Side-chain changes in a nanobody modelled against thioredoxin H-type

The target was thioredoxin H-type from Morella rubra, with the sequence: MGVIVVSTEKAWKEQLQRAKSAKTPTLVEFFCHSWGSASSDAVPVVAELASKYADATFLKVNLDVDVLMAVAEEWAVTATPSFFFLKEGNIVAKVAGSEATKLREAADKHLLVPGISRRYNVIRSHN

The starting nanobody, numbered sequentially along its chain, was: QVQLVESGGGSVQAGGSLRLSCAASGYTDRIRSMGWFRQAPGKEREGVAALFVKGPPTYYADSVKGRFTVSLDNAKNTVYLQMNSLKPEDTALYYCAAKLKSEDRDNPDSGELYWGQGTQVTVSA

The two are predicted to dock like this:
């Protein structure tokens, strides 16, 4: 799944609930569209991670949208871009700013879908 | 309707500091975010730093992070850009900008963006 840009409160709530219900690991980026979203060093890194972790959910939240600022306040967002890693609706890691090394390291730790029980418990044909 | 007046530009040697100011007037209660763009000769205009009037989040371009600080004096409707450790590549025309609140809940990113006339910053090697 590619990167989903969230520009409404409805889309935000739907995407969070979907990821929580499916138990998919999720990266949420808070950004401001008006000020520099296209020129951030994080843009190519996020695209790379979305390709590498195709089973994870990637959300970008546009803080130019007033109602979405309430989410940023609730999550104590102090900078854009900021990145939050979620597992089952819970924040498990945060990377502030666009530091690519830290972002890749956090992604490698938090975006892997647990695979051992899902991968093999149905198909092991010796049973 | 929103008017933005920049000041504080000038010439400085590499490693120096400058502080830009941008005073807003007219419809200031409708301003949602303020910040700075810059444009060097032969280059595209780029966002430098911004803040939300009521939010804690700030934006900085990667090239200025750690060197520039954007701040707001809400009583004066004035946004500042403190520029430290200046480099020749920071040479540009710096524009103040303000984005107004959108009144269209179905298109909330539609708020108007207003521009100042710019102030020149020149950093010598």
């Amino acid at each position: 799944m590619g990167v989903i840009v969230v520009s409404t409160e409805k889309a935000w709530k739907e995407q969070l609930q979907r990821a929580k219900s499916a138990k998919t690991p999720t990266l949420v980026e808070f950004f401001c569209h008006s000020w520099g979203s296209a020129s951030s060093d994080a843009v190519p890194v996020v695209a790379e991670l979305a390709s590498k972790y195709a089973d994870a959910t990637f959300l970008k939240v546009n803080l130019d949208v007033d109602v979405l600022m309430a989410v940023a306040e609730e999550w104590a967002v102090t900078a854009t871009p900021s990145f939050f890693f979620l597992k089952e609706g819970n924040i498990v890691a945060k990377v502030a700013g666009s530091e690519a090394t830290k972002l890749r390291e956090a992604a490698d730790k938090h975006l892997l879908v647990p695979g051992i029980s899902r991968r093999y418990n149905v198909i092991r044909s010796h049973n | 309707q929103v008017q933005l007046v920049e000041s504080g530009g000038g010439s400085v040697q590499a490693g120096g500091s400058l502080r830009l100011s941008c005073a807003a007037s007219g419809y200031t209660d409708r301003i949602r975010s303020m910040g700075w763009f810059r444009q060097a000769p032969g280059k595209e205009r780029e966002g430098v730093a911004a803040l939300f009037v009521k939010g804690p989040p700030t934006y900085y371009a990667d090239s200025v992070k750690g060197r520039f600080t954007v701040s707001l004096d809400n009583a004066k409707n004035t946004v500042y850009l403190q520029m430290n450790s200046l480099k020749p590549e920071d040479t540009a025309l710096y524009y103040c900008a303000a984005k107004l609140k959108s009144e269209d809940r179905d298109n909330p990113d539609s708020g108007e963006l207003y521009w100042g006339q710019g102030t020149q910053v020149t950093v010598s090697a």

All structures and outcomes described here were predicted by computation, and none was measured experimentally.

The first candidate changed glycine 35 to tyrosine in CDR1 of the starting nanobody, which served as the template. The glycine had only grazed the target's Trp35. The predicted affinity was severely compromised. No reliable binding pose emerged, which suggested that there was no room for a large ring beside the tryptophan.

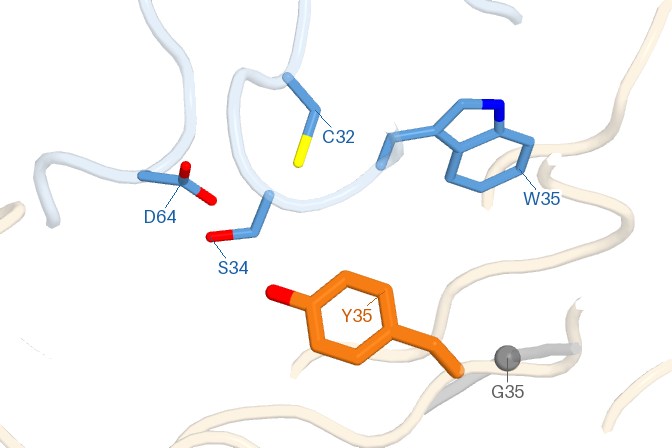
The change of glycine 35 to tyrosine is shown near target Cys32, Ser34, Trp35 and Asp64, with the old side chain gray, the new one orange and target residues blue. The close-ups each come from a single predicted structure, whose polar contacts are dashed; the text counts only contacts that most of the models share.

The second candidate changed methionine 34 to isoleucine in CDR1 and lysine 101 to histidine in CDR3. The methionine had brushed target Trp35, and the lysine had no lasting contact. The computed call was no appreciable difference, and the template was retained. Ile34 remained marginal, while His101 formed a hydrogen bond to target Asp66 and the binder's Tyr59 lost its packing on target Cys32. The gain and loss may have offset each other.

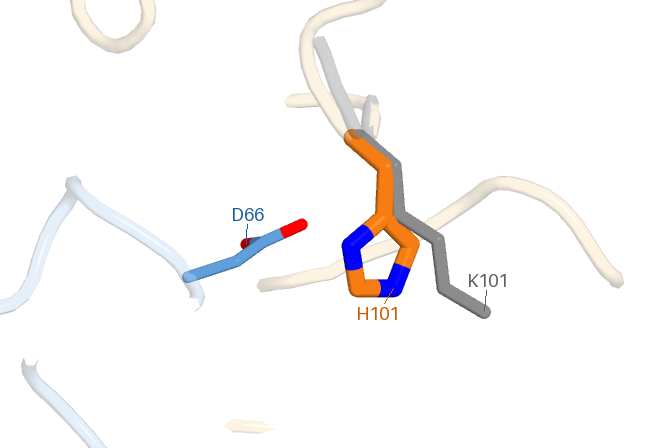
The change of lysine 101 to histidine is shown with target Asp66.

Three CDR2 changes followed: phenylalanine 52 to aspartate, proline 56 to arginine and tyrosine 59 to methionine. On the target, Phe52 had packed against Cys32, Leu63 and Met69, Pro56 had grazed Glu73, Val77 and Thr78, and Tyr59 had rested on Cys32, Trp35 and Gly36. With these in the sequence, expected affinity was far lower. The nanobody took a different pose, in which Asp52 and Arg56 found no steady partner and Met59 only skimmed target Trp35 and Gly36. Losing both aromatic rings and putting a charge against a nonpolar patch were plausible causes.

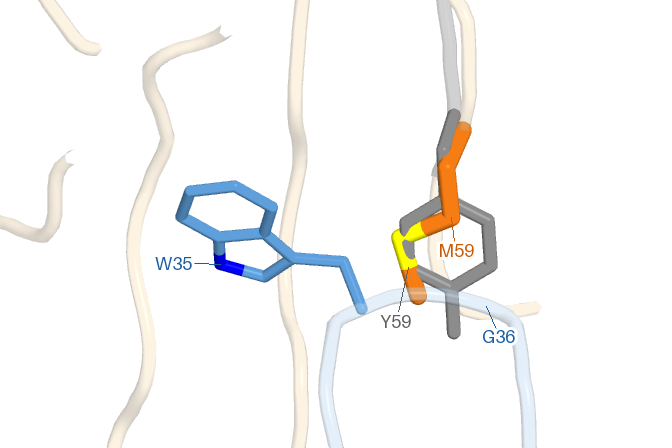
The change of tyrosine 59 to methionine is shown with target Trp35 and Gly36, with the old binder laid onto the new pose.

The fourth candidate combined glycine 35 to tyrosine, phenylalanine 52 to isoleucine and leucine 113 to glycine. Gly35 and Phe52 had the contacts already described, and Leu113 in CDR3 had packed on target Trp35. Modelled binding after these changes was much weaker, and no dependable pose was found. Because Tyr35 had produced this result alone, little could be learned about the other two changes.

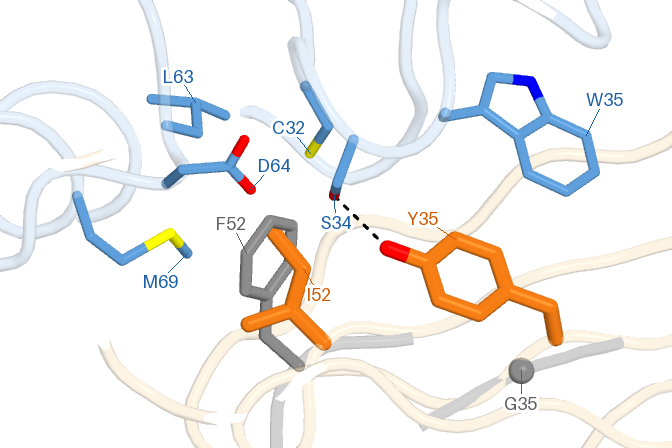
The changes of phenylalanine 52 to isoleucine and glycine 35 to tyrosine are shown with target Cys32, Trp35, Leu63 and Met69.

The next changes were alanine 50 to leucine and phenylalanine 52 to leucine, both in CDR2. The alanine had lain against target Trp35, and the phenylalanine against the patch around target Leu63. The predicted verdict was strongly unfavorable. Both leucines touched Trp35, and Leu52 kept target Cys32 and Met69 but not Leu63. The binder's Phe37 came away from Trp35 and its Tyr59 from Cys32, so added bulk at position 50 may have disturbed the fit around the tryptophan.

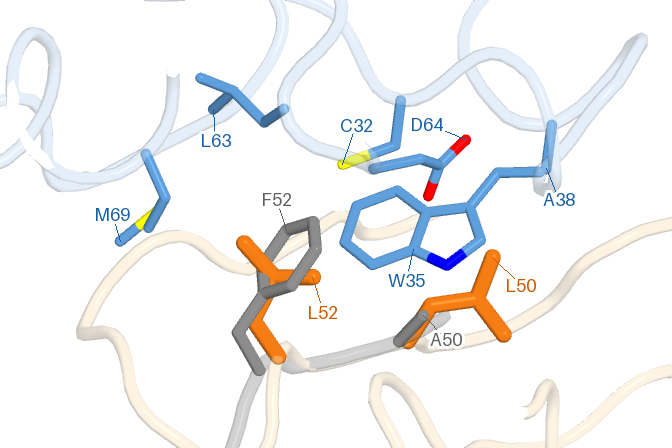
The changes of phenylalanine 52 and alanine 50 to leucine are shown with target Cys32, Trp35, Leu63 and Met69.

The sixth candidate changed lysine 99 to leucine and serine 110 to leucine in CDR3. The lysine had hydrogen-bonded to target Ser34, while the serine had no regular partner. Predicted affinity was essentially unaltered, and neither change was kept. Leu99 packed on target Ser34 and Asp64, Leu110 stayed clear, and the binder's Arg32 lost its hydrogen bonds to the backbone of target Leu63 and Val65. New packing appeared to compensate for the lost polar contacts.

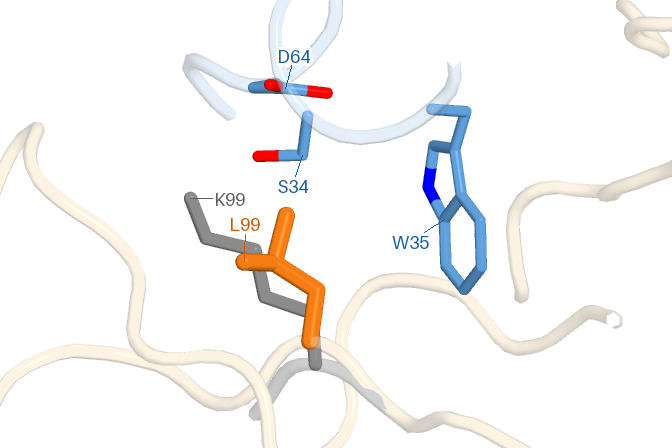
The change of lysine 99 to leucine is shown with target Ser34, Trp35 and Asp64.

Another candidate changed tyrosine 59 to glutamine and lysine 101 to tyrosine. The former had covered target Cys32, Trp35 and Gly36, and the latter had been unengaged. The computed call was far worse. Gln59 made only glancing contact with target Cys32, Trp35 and Thr80, although Tyr101 packed on target Asp66. A flexible amide was probably a poor substitute for the broad ring at position 59, though the two changes were not separated.

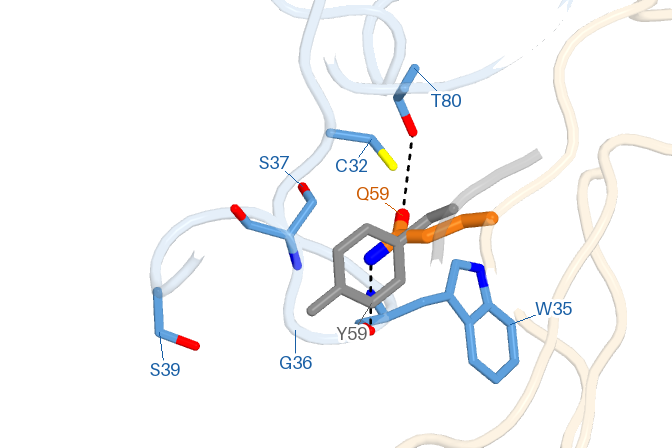
The change of tyrosine 59 to glutamine is shown with target Cys32, Trp35, Gly36 and Thr80.

The eighth candidate changed only leucine 113 to phenylalanine, at a CDR3 position that had packed on target Trp35. Once it was in the sequence, expected affinity was higher, and this candidate became the template. Phe113 covered target Ser34 as well as Trp35, and the binder's Lys99 also packed on Ser34. This side of the tryptophan seemed to have room for a larger, flatter side chain.

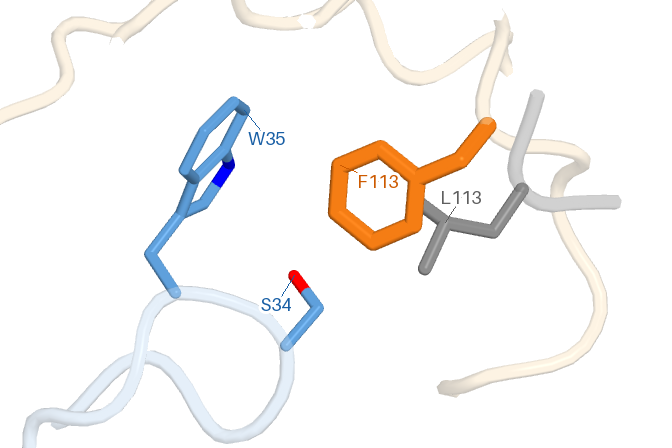
The change of leucine 113 to phenylalanine is shown with target Ser34 and Trp35.

The ninth changed arginine 32 to isoleucine and glycine 35 to isoleucine in CDR1. Arg32 had bonded to the backbone of target Leu63, packed on target Asp64 and Asp66, and formed a salt bridge with Asp66; Gly35 had scarcely met target Trp35. Modelled binding was much weaker. Ile32 kept only the packing on Asp64, though the binder's Lys101 took up a salt bridge to Asp66. Ile35 pressed on Trp35, while the binder's Phe37 and Ala97 lost contact with it. Both crowding and the loss of a charge suited to this acidic stretch could have contributed.

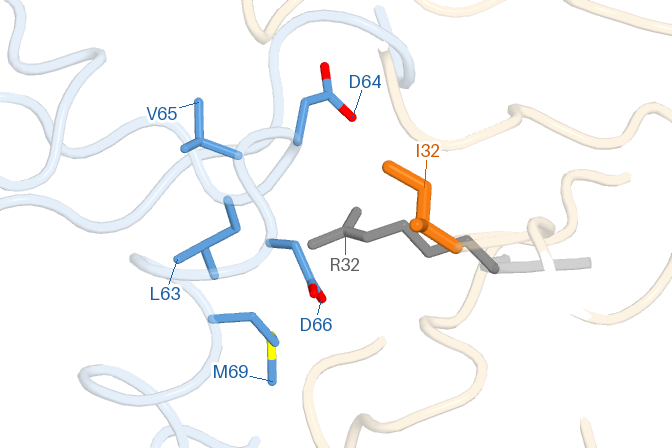
The change of arginine 32 to isoleucine is shown with target Leu63, Asp64, Val65 and Asp66.

The tenth candidate changed glycine 55 to asparagine in CDR2 and asparagine 107 to aspartate in CDR3. Neither original residue had touched the target consistently. The predicted verdict was favorable, and both changes entered the template. Asn55 packed on target Met69 and hydrogen-bonded to target Glu73, whereas Asp107 remained unengaged. An amide reaching this helix was the likelier explanation, although it was never tried alone.

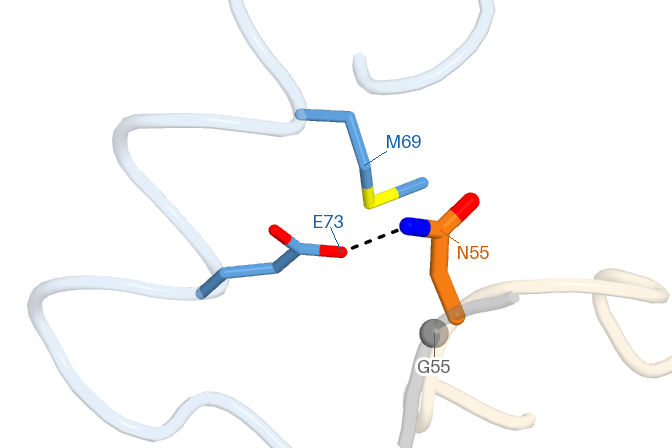
The change of glycine 55 to asparagine is shown with target Met69 and Glu73.

The next change was proline 57 to isoleucine in CDR2, where the proline had packed on target Leu63, Met69 and Val77. Predicted affinity was about the same, and the template stood. Ile57 kept those partners and added target Thr78 and Ala79. The nonpolar surface apparently accepted either residue, and the wider contact brought no clear benefit.

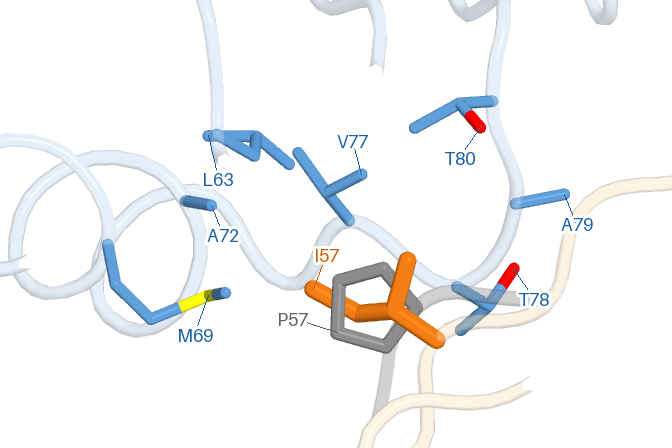
The change of proline 57 to isoleucine is shown with target Leu63, Met69, Val77, Thr78 and Ala79.

The twelfth candidate combined proline 56 to threonine, proline 57 to isoleucine and glutamate 103 to lysine. Pro56 had grazed target Glu73, Val77 and Thr78, Pro57 had sat on the nonpolar patch, and Glu103 in CDR3 had no steady contact. The computed call was better, and all three were carried forward. Thr56 merely brushed Thr78, Ile57 packed on target Leu63, Val77, Thr78 and Ala79, and Lys103 stayed free. The binder's Lys54 gained a salt bridge to Glu73, while its Asn55 left target Met69. Since Ile57 alone had been neutral, replacing both prolines may have let the loop resettle, though a longer-range effect of the charge reversal was also possible.

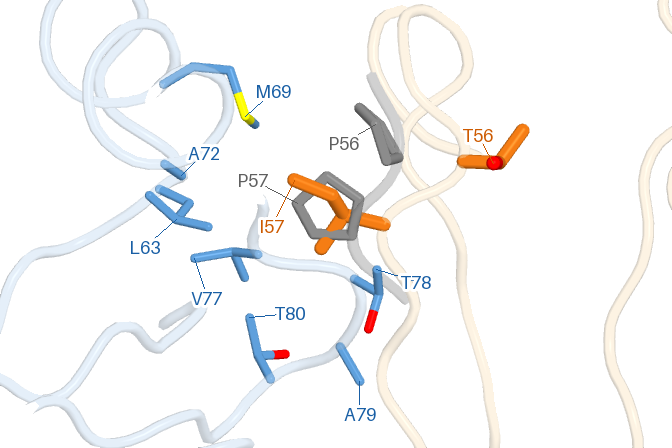
The changes of proline 57 to isoleucine and proline 56 to threonine are shown with target Leu63, Val77, Thr78 and Ala79.

The following candidate changed glycine 35 to leucine, phenylalanine 52 to serine and tyrosine 59 to glutamine. Gly35 had lain just beside target Trp35, Phe52 on target Cys32, Leu63 and Met69, and Tyr59 along target Cys32, Trp35, Gly36 and Ser37. With these in place, expected affinity was lower. All three new residues packed on Trp35, and Gln59 hydrogen-bonded to target Thr80, but the rings' other contacts disappeared. Gathering on the tryptophan evidently did not replace the broader coverage.

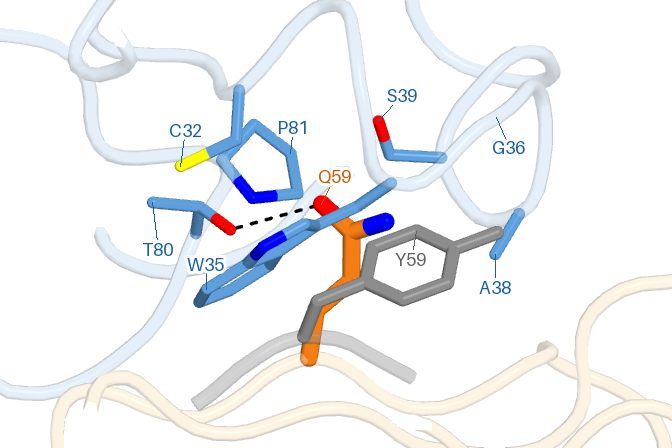
The change of tyrosine 59 to glutamine is shown with target Cys32, Trp35, Gly36 and Thr80.

The fourteenth candidate changed glycine 35 to proline and threonine 58 to lysine. The glycine had hardly reached target Trp35, and Thr58 in CDR2 had paired backbone to backbone with target Thr78 and Thr80. Modelled binding was weaker. Lys58 preserved that pairing, though a further hydrogen bond to Thr80 was lost. Pro35 packed on Trp35, while the binder's Tyr59 left target Cys32 and Gly36 and its Ile57 left target Leu63. Crowding at position 35 again offered an explanation, without excluding a cost from the lysine.

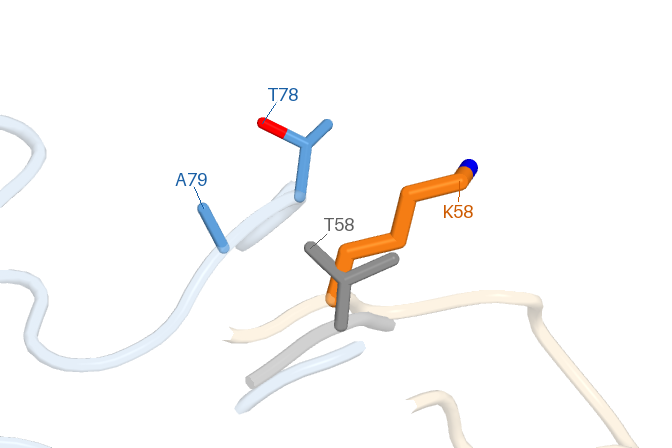
The change of threonine 58 to lysine is shown with target Thr78 and Ala79.

The fifteenth candidate changed alanine 50 to leucine alone, where the methyl group had rested on target Trp35. The predicted verdict was strongly unfavorable. Leu50 still touched the tryptophan, but the binder's Tyr59 lost target Cys32 and Trp35, and its Ile57 lost target Leu63. The larger side chain probably wedged its neighbors away from the target, which could also have accounted for the earlier double-leucine result.

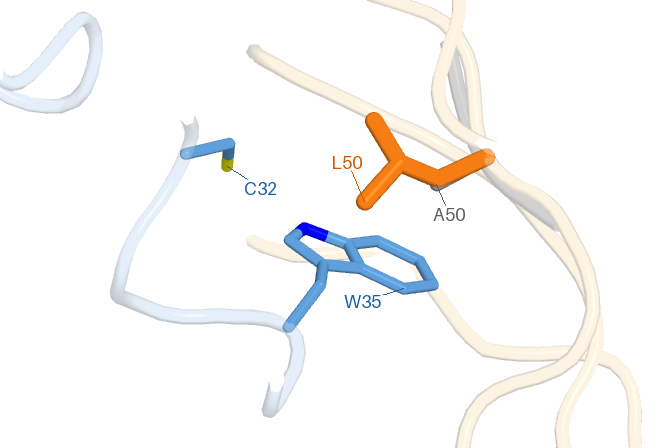
The change of alanine 50 to leucine is shown with target Cys32 and Trp35.

The best design was therefore the twelfth candidate, carrying Asn55, Thr56, Ile57, Lys103, Asp107 and Phe113. Its interface was modelled with confidence, and its predicted binding was far better than that of the starting nanobody.

Its sequence was: QVQLVESGGGSVQAGGSLRLSCAASGYTDRIRSMGWFRQAPGKEREGVAALFVKNTITYYADSVKGRFTVSLDNAKNTVYLQMNSLKPEDTALYYCAAKLKSKDRDDPDSGEFYWGQGTQVTVSA

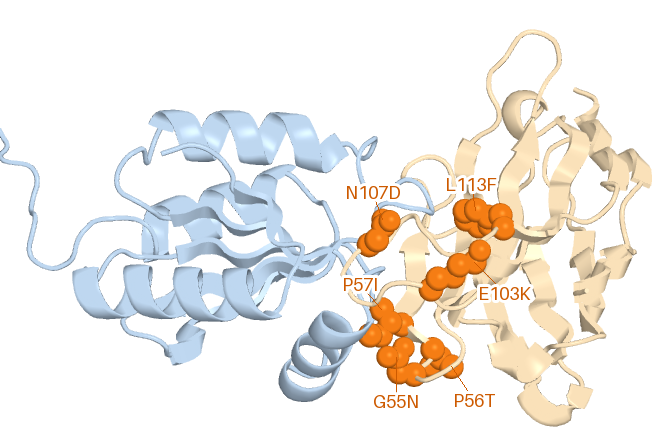
The whole final complex is shown with the target pale blue, the binder pale orange and the side chains that differ from the start as orange spheres.

Overall, the predictions favored a close fit around target Trp35, lined by the binder's Ser33, Phe37, Ala50, Tyr59, Ala97 and Phe113. Binder positions 35 and 50 were best left small, since every candidate that enlarged either fared worse, whereas position 113 benefited from an aromatic ring. The models also favored keeping Phe52 against target Cys32, Leu63 and Met69, and Tyr59 along target Cys32 and Trp35 to Ser37, although neither was replaced in isolation.

Around this core, the preferred binder had a nonpolar residue at position 57, backbone pairing from position 58 to target Thr78 and Thr80, and donors or positive charges facing acidic groups: Arg32 toward target Asp66, and Lys54 and Asn55 toward target Glu73. The predictions argued against trading the aromatic rings for smaller or polar side chains, and against adding bulk beside the tryptophan where it displaced existing contacts.